The site on this target, a putative PIN-family toxin from a Chloroflexia bacterium, posed a problem of mixed chemistry. Greasy side chains such as V31, F68 and V75 lay among threonines, charged residues and backbone groups able to form hydrogen bonds. A binder had to cover the nonpolar surface without stranding the polar groups, and the starting point was a 64-residue minibinder that met the site with two helices. All structures and outcomes here were computed, so they are plausible predictions that no experiment has checked.

Target: MSSRVVFDVNILVSAVFAPGGTPARAIAAAVEGRWTIARSPHIVDKFNEVLSRPRFDNLIANYDLNTFTTGYRAVSKEFTPDPSVAGVADDAEDDAVLGTAVAARADVIVTGDRGMLAIRVCRGIPIITAWEFLVLIDA

Starting binder: VEELRREVARIKARIRRVRRMFDAGLIGPREFFRRFLDLRVELHPVLQRLEREEARERARNGEQ

The two are predicted to dock like this:
Amino acid sequence: MSSRVVFDVNILVSAVFAPGGTPARAIAAAVEGRWTIARSPHIVDKFNEVLSRPRFDNLIANYDLNTFTTGYRAVSKEFTPDPSVAGVADDAEDDAVLGTAVAARADVIVTGDRGMLAIRVCRGIPIITAWEFLVLIDA
Amino acid sequence: VEELRREVARIKARIRRVRRMFDAGLIGPREFFRRFLDLRVELHPVLQRLEREEARERARNGEQ
């Protein structure tokens, strides 16, 4: 029985551009610890949208975004966001992250977004930082 | 600068090899992504150093 985690879009984006940073380490720790990483089309679509912005063109050329996305999809499991959380977050994209966690029966949501962190718990699922996730795994 | 370019190329080649192993079914998804993420950690500081050295080289050449 594996533990289940949802990584918010900002964690994935940070991991691409800061491979040794705390967000990237959190994803790597989840993979090594054989966690189920839950994703949804909404998360992947937003991730790709953010990375398509011109400010990232030089960085993406050097970091092989295609291979990152392939690996992330290969180690994660797709869920359709539960729509019952509509309006819990400040916007629909954040609601989709919460909905993914509910649908997956996630044990934790990992985000860097202050608005999401301010919710603290959604349907019994704690919302924590990447640093807090690393502390949780090392315990 | 040329040493850094060679080191970047070597790490990128290791990334391509890990991807080929995954595509060929020789390693599973978790082993693939774990090894890929580790190589990205190795690559990142070398790329940052290379970028800085190339910018310094361009600045010196532009003053000539």

## Trial 1: F22V

F22, on the binder's first helix, rested against target A74. The predicted verdict on F22V was a loss of binding. Valine made no steady contact, and binder R19 lost its hold on target N66, T67 and T70, although binder R30 gained a backbone hydrogen bond to target V75. The side chain was probably too short.

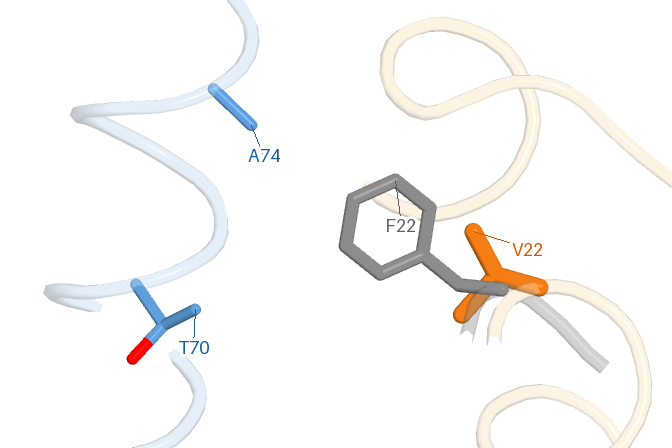
F22V near target T70 and A74, with the old side chain gray, the new one orange and target residues blue. The close-ups each come from a single predicted structure, whose polar contacts are dashed; the text follows the consensus of the predictions, so the two can differ.

## Trial 2: R30Y

R30, on the second helix, hydrogen-bonded to the backbone of target V31 and W35 and lay against target V31 and R34. After R30Y, the binder was predicted to hold on more tightly, making this the running best. Tyrosine contacted target V31, R34, W35 and V75 and bonded to the backbone of W35 and V75. It likely helped by covering nonpolar surface while removing a positive charge beside the target's arginine. Binder F22 also reached target T70, and binder E51 replaced K12 in bonding to target N62.

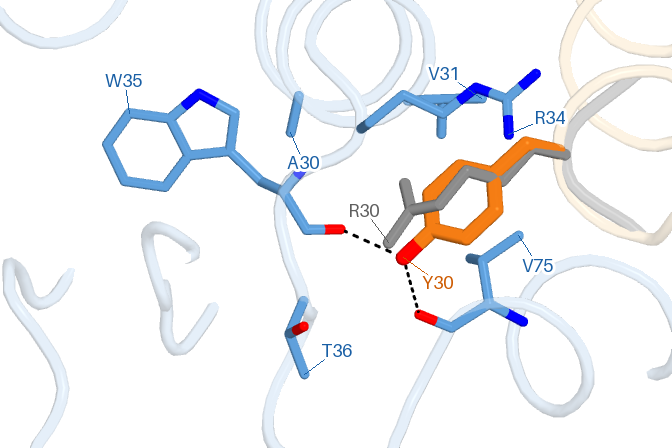
R30Y among target V31, R34, W35 and V75.

## Trial 3: E51Y

Binder E51 now hydrogen-bonded to target N62. In the model, E51Y seemed to leave affinity intact, and it was not kept. Tyrosine leaned on target L59 instead, perhaps an even trade of polar for nonpolar contact.

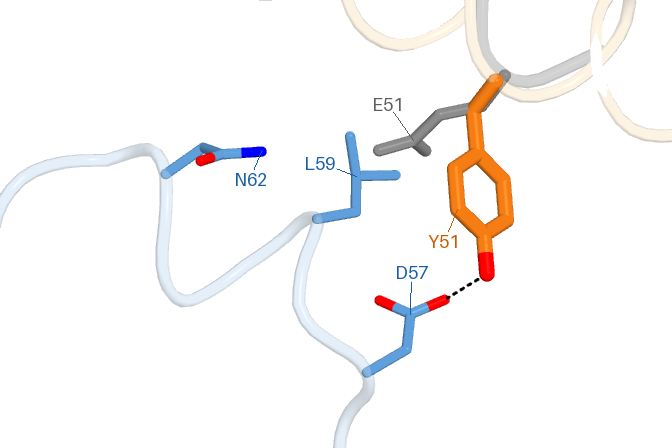
E51Y near target D57, L59 and N62.

## Trial 4: F32W

Binder F32 lay across target T67, T70 and G71. Relative to the running best, predicted binding deteriorated sharply with F32W. Tryptophan touched the same residues, but binder R19 lost target N66, T67 and T70. The larger ring may have crowded the arginine out.

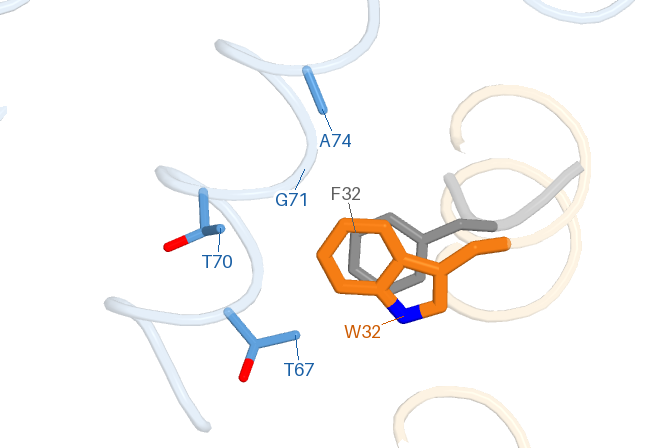
F32W beside target T67, T70 and G71.

## Trial 5: F22L

In the running best, binder F22 touched target T70 and A74. Introducing F22L gave looser modelled binding. Leucine found no lasting contact, and binder R19 again lost part of its grip. Together with valine, this suggested that greasiness alone could not replace the ring's reach and shape.

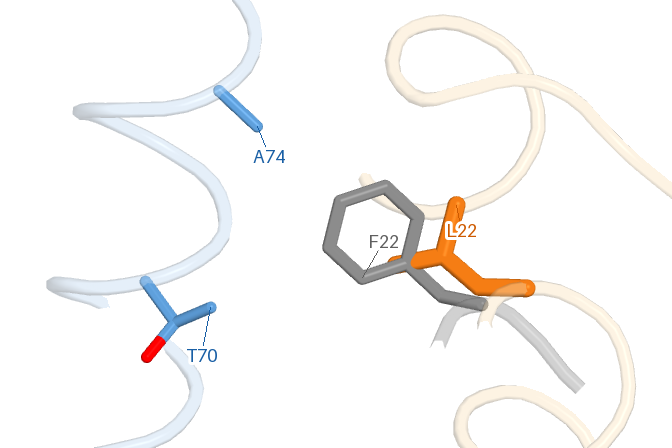
F22L near target T70 and A74.

## Trial 6: F22Y

This substitution added a hydroxyl to the ring lying against target T70 and A74. For F22Y, the model expected binding to hold, and phenylalanine stayed. Tyrosine only grazed those residues, but binder R19 kept its bonds. An aromatic ring here may therefore matter partly by supporting its neighbor.

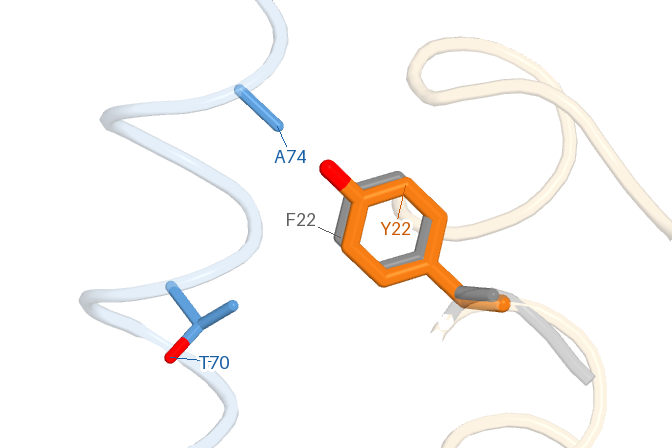
F22Y near target T70 and A74.

## Trial 7: F36Q

Binder F36 sat against target T67 and F68. The computed call for F36Q was a large loss. Glutamine hydrogen-bonded to the backbone of both, but its nonpolar contact with F68 was gone, and binder F22 and Y30 lost contacts too. New hydrogen bonds apparently could not repay the loss of a well-fitted ring.

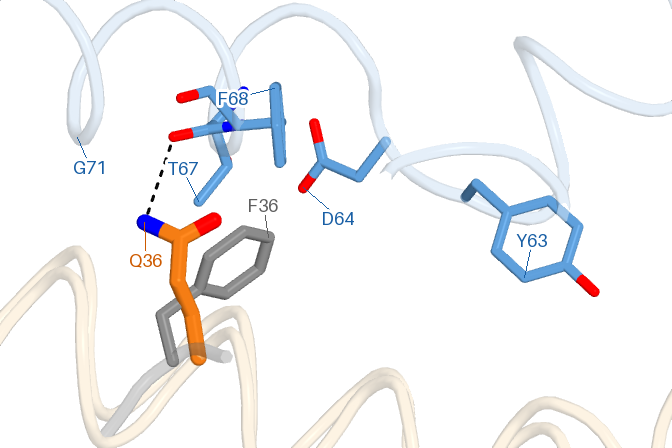
F36Q beside target D64, T67 and F68.

## Trial 8: F32H

Histidine replaced the binder phenylalanine that covered target T67, T70 and G71. After F32H, the binder was expected to hold on more loosely than the running best. The smaller, more polar ring only brushed T67 and G71. Glycine leaves a shallow patch on a helix, which phenylalanine seemed to fit better than either histidine or tryptophan.

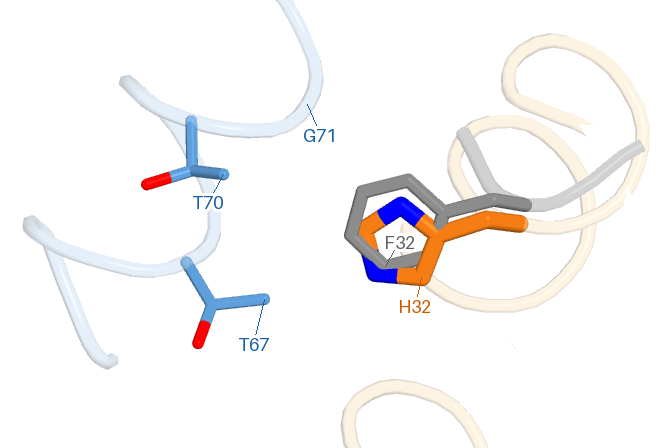
F32H beside target T67, T70 and G71.

## Trial 9: R19Q

Binder R19 hydrogen-bonded to target N66 and T67 and ran alongside T70. R19Q appeared to diminish predicted affinity. Glutamine scarcely reached T67, and probably lacked both the length and the spread of hydrogen-bond donors to span this polar patch.

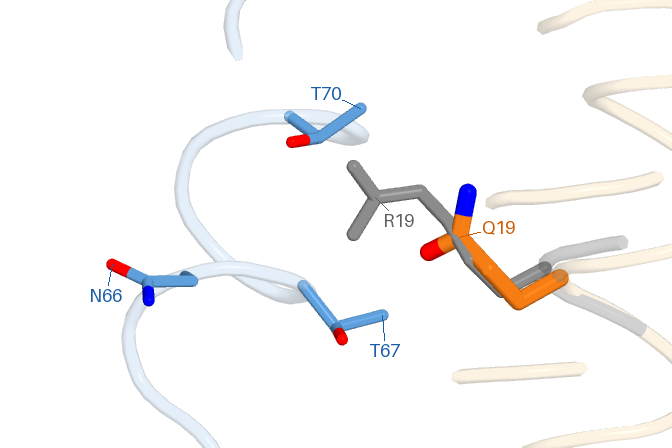
R19Q near target N66, T67 and T70.

## Trial 10: H44S

Binder H44 touched target P19 and Y63 and hydrogen-bonded to the latter. With H44S, computed binding persisted essentially unchanged, and histidine was retained. Serine preserved the P19 contact and the hydrogen bond, so the ring itself seemed dispensable.

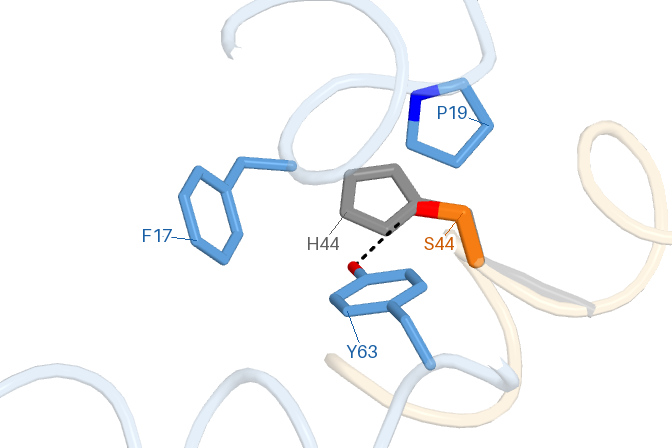
H44S near target P19 and Y63.

## Trial 11: F33V

Binder F33 nestled among target I27, V31, F68, G71, Y72 and V75. Introducing F33V produced much looser binding in the model. Valine kept V31, G71 and V75 but lost the rest, and binder Y30 lost its backbone bonds. Underfilling this hydrophobic pocket likely unsettled the neighboring contacts as well.

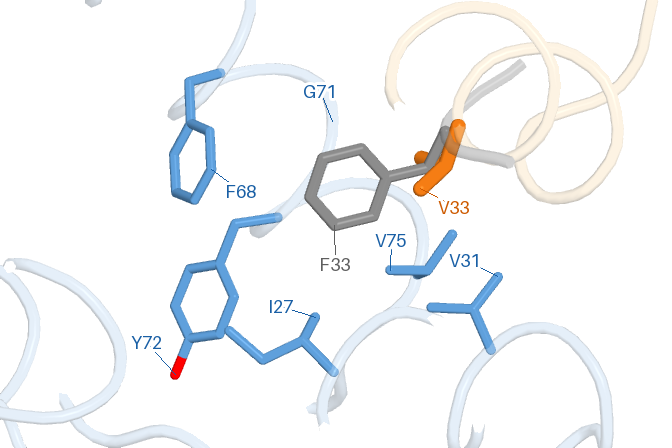
F33V among target I27, V31, F68, G71, Y72 and V75.

## Trial 12: P29G

Binder P29 rested on target A74. For P29G, the model expected binding to stay level, and proline remained. Glycine only skimmed target A74 and V75, suggesting that the proline's contact contributed little.

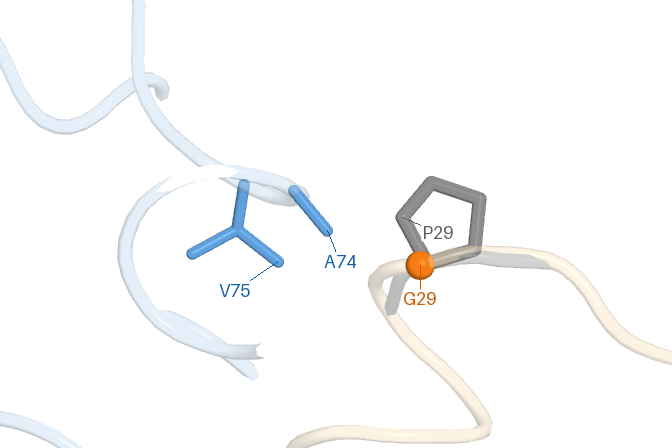
P29G near target A74 and V75.

## Trial 13: R34Q

The binder's own R34 had only a glancing contact with target V31. The predicted call for R34Q was no real change, so it was not carried forward. Glutamine touched target E32 and hydrogen-bonded to target R34. These polar groups may have been about as well served by water.

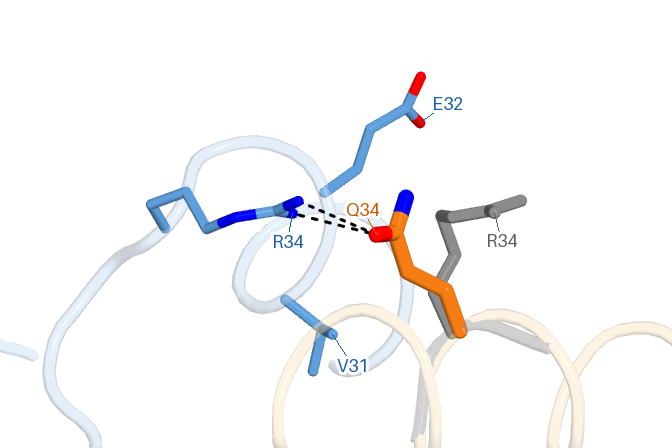
Binder R34Q near target V31, E32 and R34.

## Trial 14: R40E

Binder R40 hydrogen-bonded to the backbone of target A15 and V16 and lay against V16, P19 and F68. After R40E, the modelled binder held on more tightly and became the running best. Glutamate turned to target Y63 and bonded to the backbone of D64, presumably accepting from its amide NH. Binder F36 gained target Y63 and D64, and binder V41 gained G20, while binder H44 and L47 let go of Y63. The benefit may have come from both the new bond and this resettling.

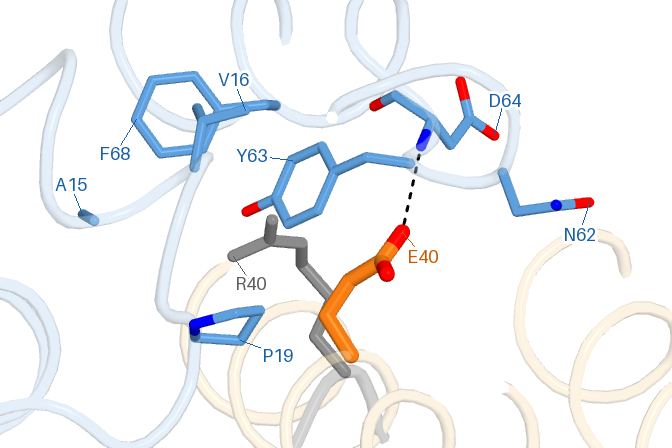
R40E among target A15, V16, P19, Y63, D64 and F68.

## Trial 15: E40F

Binder E40 lay against target Y63 and bonded to the D64 backbone. E40F seemed to diminish computed affinity greatly. Phenylalanine touched target V16, P19, Y63 and F68 but could not make that bond, and the binder's F36 and V41 lost target D64 and G20, respectively. Broader nonpolar contact was apparently a poor substitute for the polar anchor.

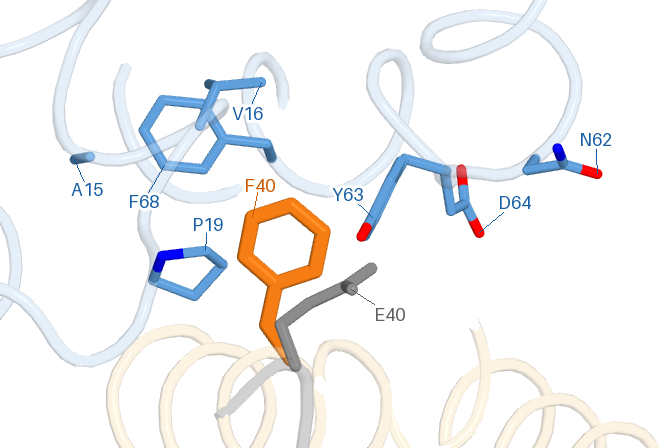
E40F among target V16, P19, Y63, D64 and F68.

## Trial 16: F36W

Binder F36 by now contacted target Y63, D64, T67 and F68. Relative to the running best, predicted binding deteriorated severely with F36W. The model could not place the binder reliably, so there were no contacts to explain the result. Overcrowding is only a guess.

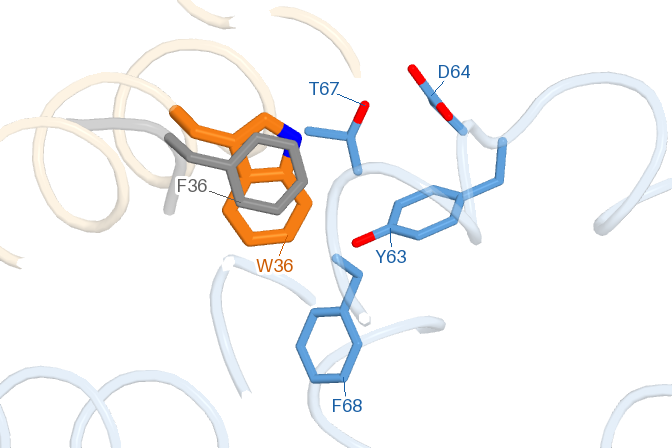
F36W with target Y63, D64, T67 and F68.

## Trial 17: E40L

Leucine replaced the binder glutamate that engaged target Y63 and the D64 backbone. Introducing E40L gave far looser predicted binding. Leucine touched target P19 and Y63, and binder H44 and L47 regained Y63, but the D64 bond vanished, as did binder Y30's backbone bonds. Since leucine is near glutamate in size, the missing carboxylate was the likelier cause than bulk.

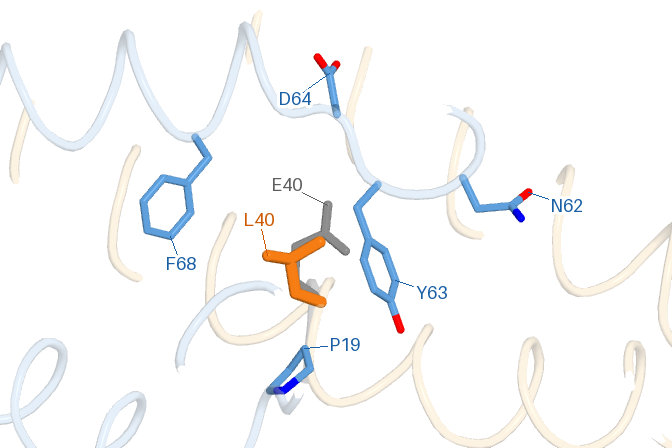
E40L near target P19, Y63 and D64.

## What the predictions favor

The best design overall carried R30Y and R40E, and was predicted to bind far better than the start, with a confidently modelled interface.

Final binder: VEELRREVARIKARIRRVRRMFDAGLIGPYEFFRRFLDLEVELHPVLQRLEREEARERARNGEQ

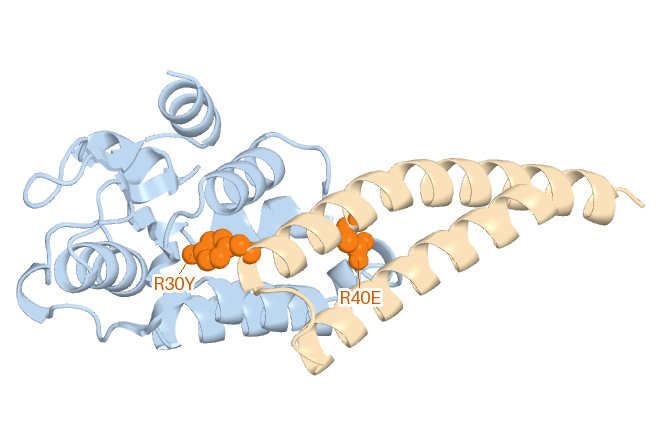
The final complex, with the target pale blue, the binder pale orange and the side chains that differ from the start as orange spheres.

The predictions favor a core of phenylalanines at binder positions 32, 33 and 36, covering the target helix around T67, F68 and G71. Around that core, they favor an aromatic ring at binder position 22, a long hydrogen-bond donor such as arginine at 19, tyrosine at 30 for both nonpolar contact and backbone bonds, and glutamate at 40 facing the backbone of target D64. Binder positions 29, 34, 44 and 51 each tolerated the one alternative tried, without a predicted gain.

The changes to avoid, on this evidence, are smaller or more polar residues in the core, tryptophan at 32 or 36, aliphatic residues at 22, a shorter side chain at 19, arginine at 30 beside target R34, and hydrophobic residues at 40.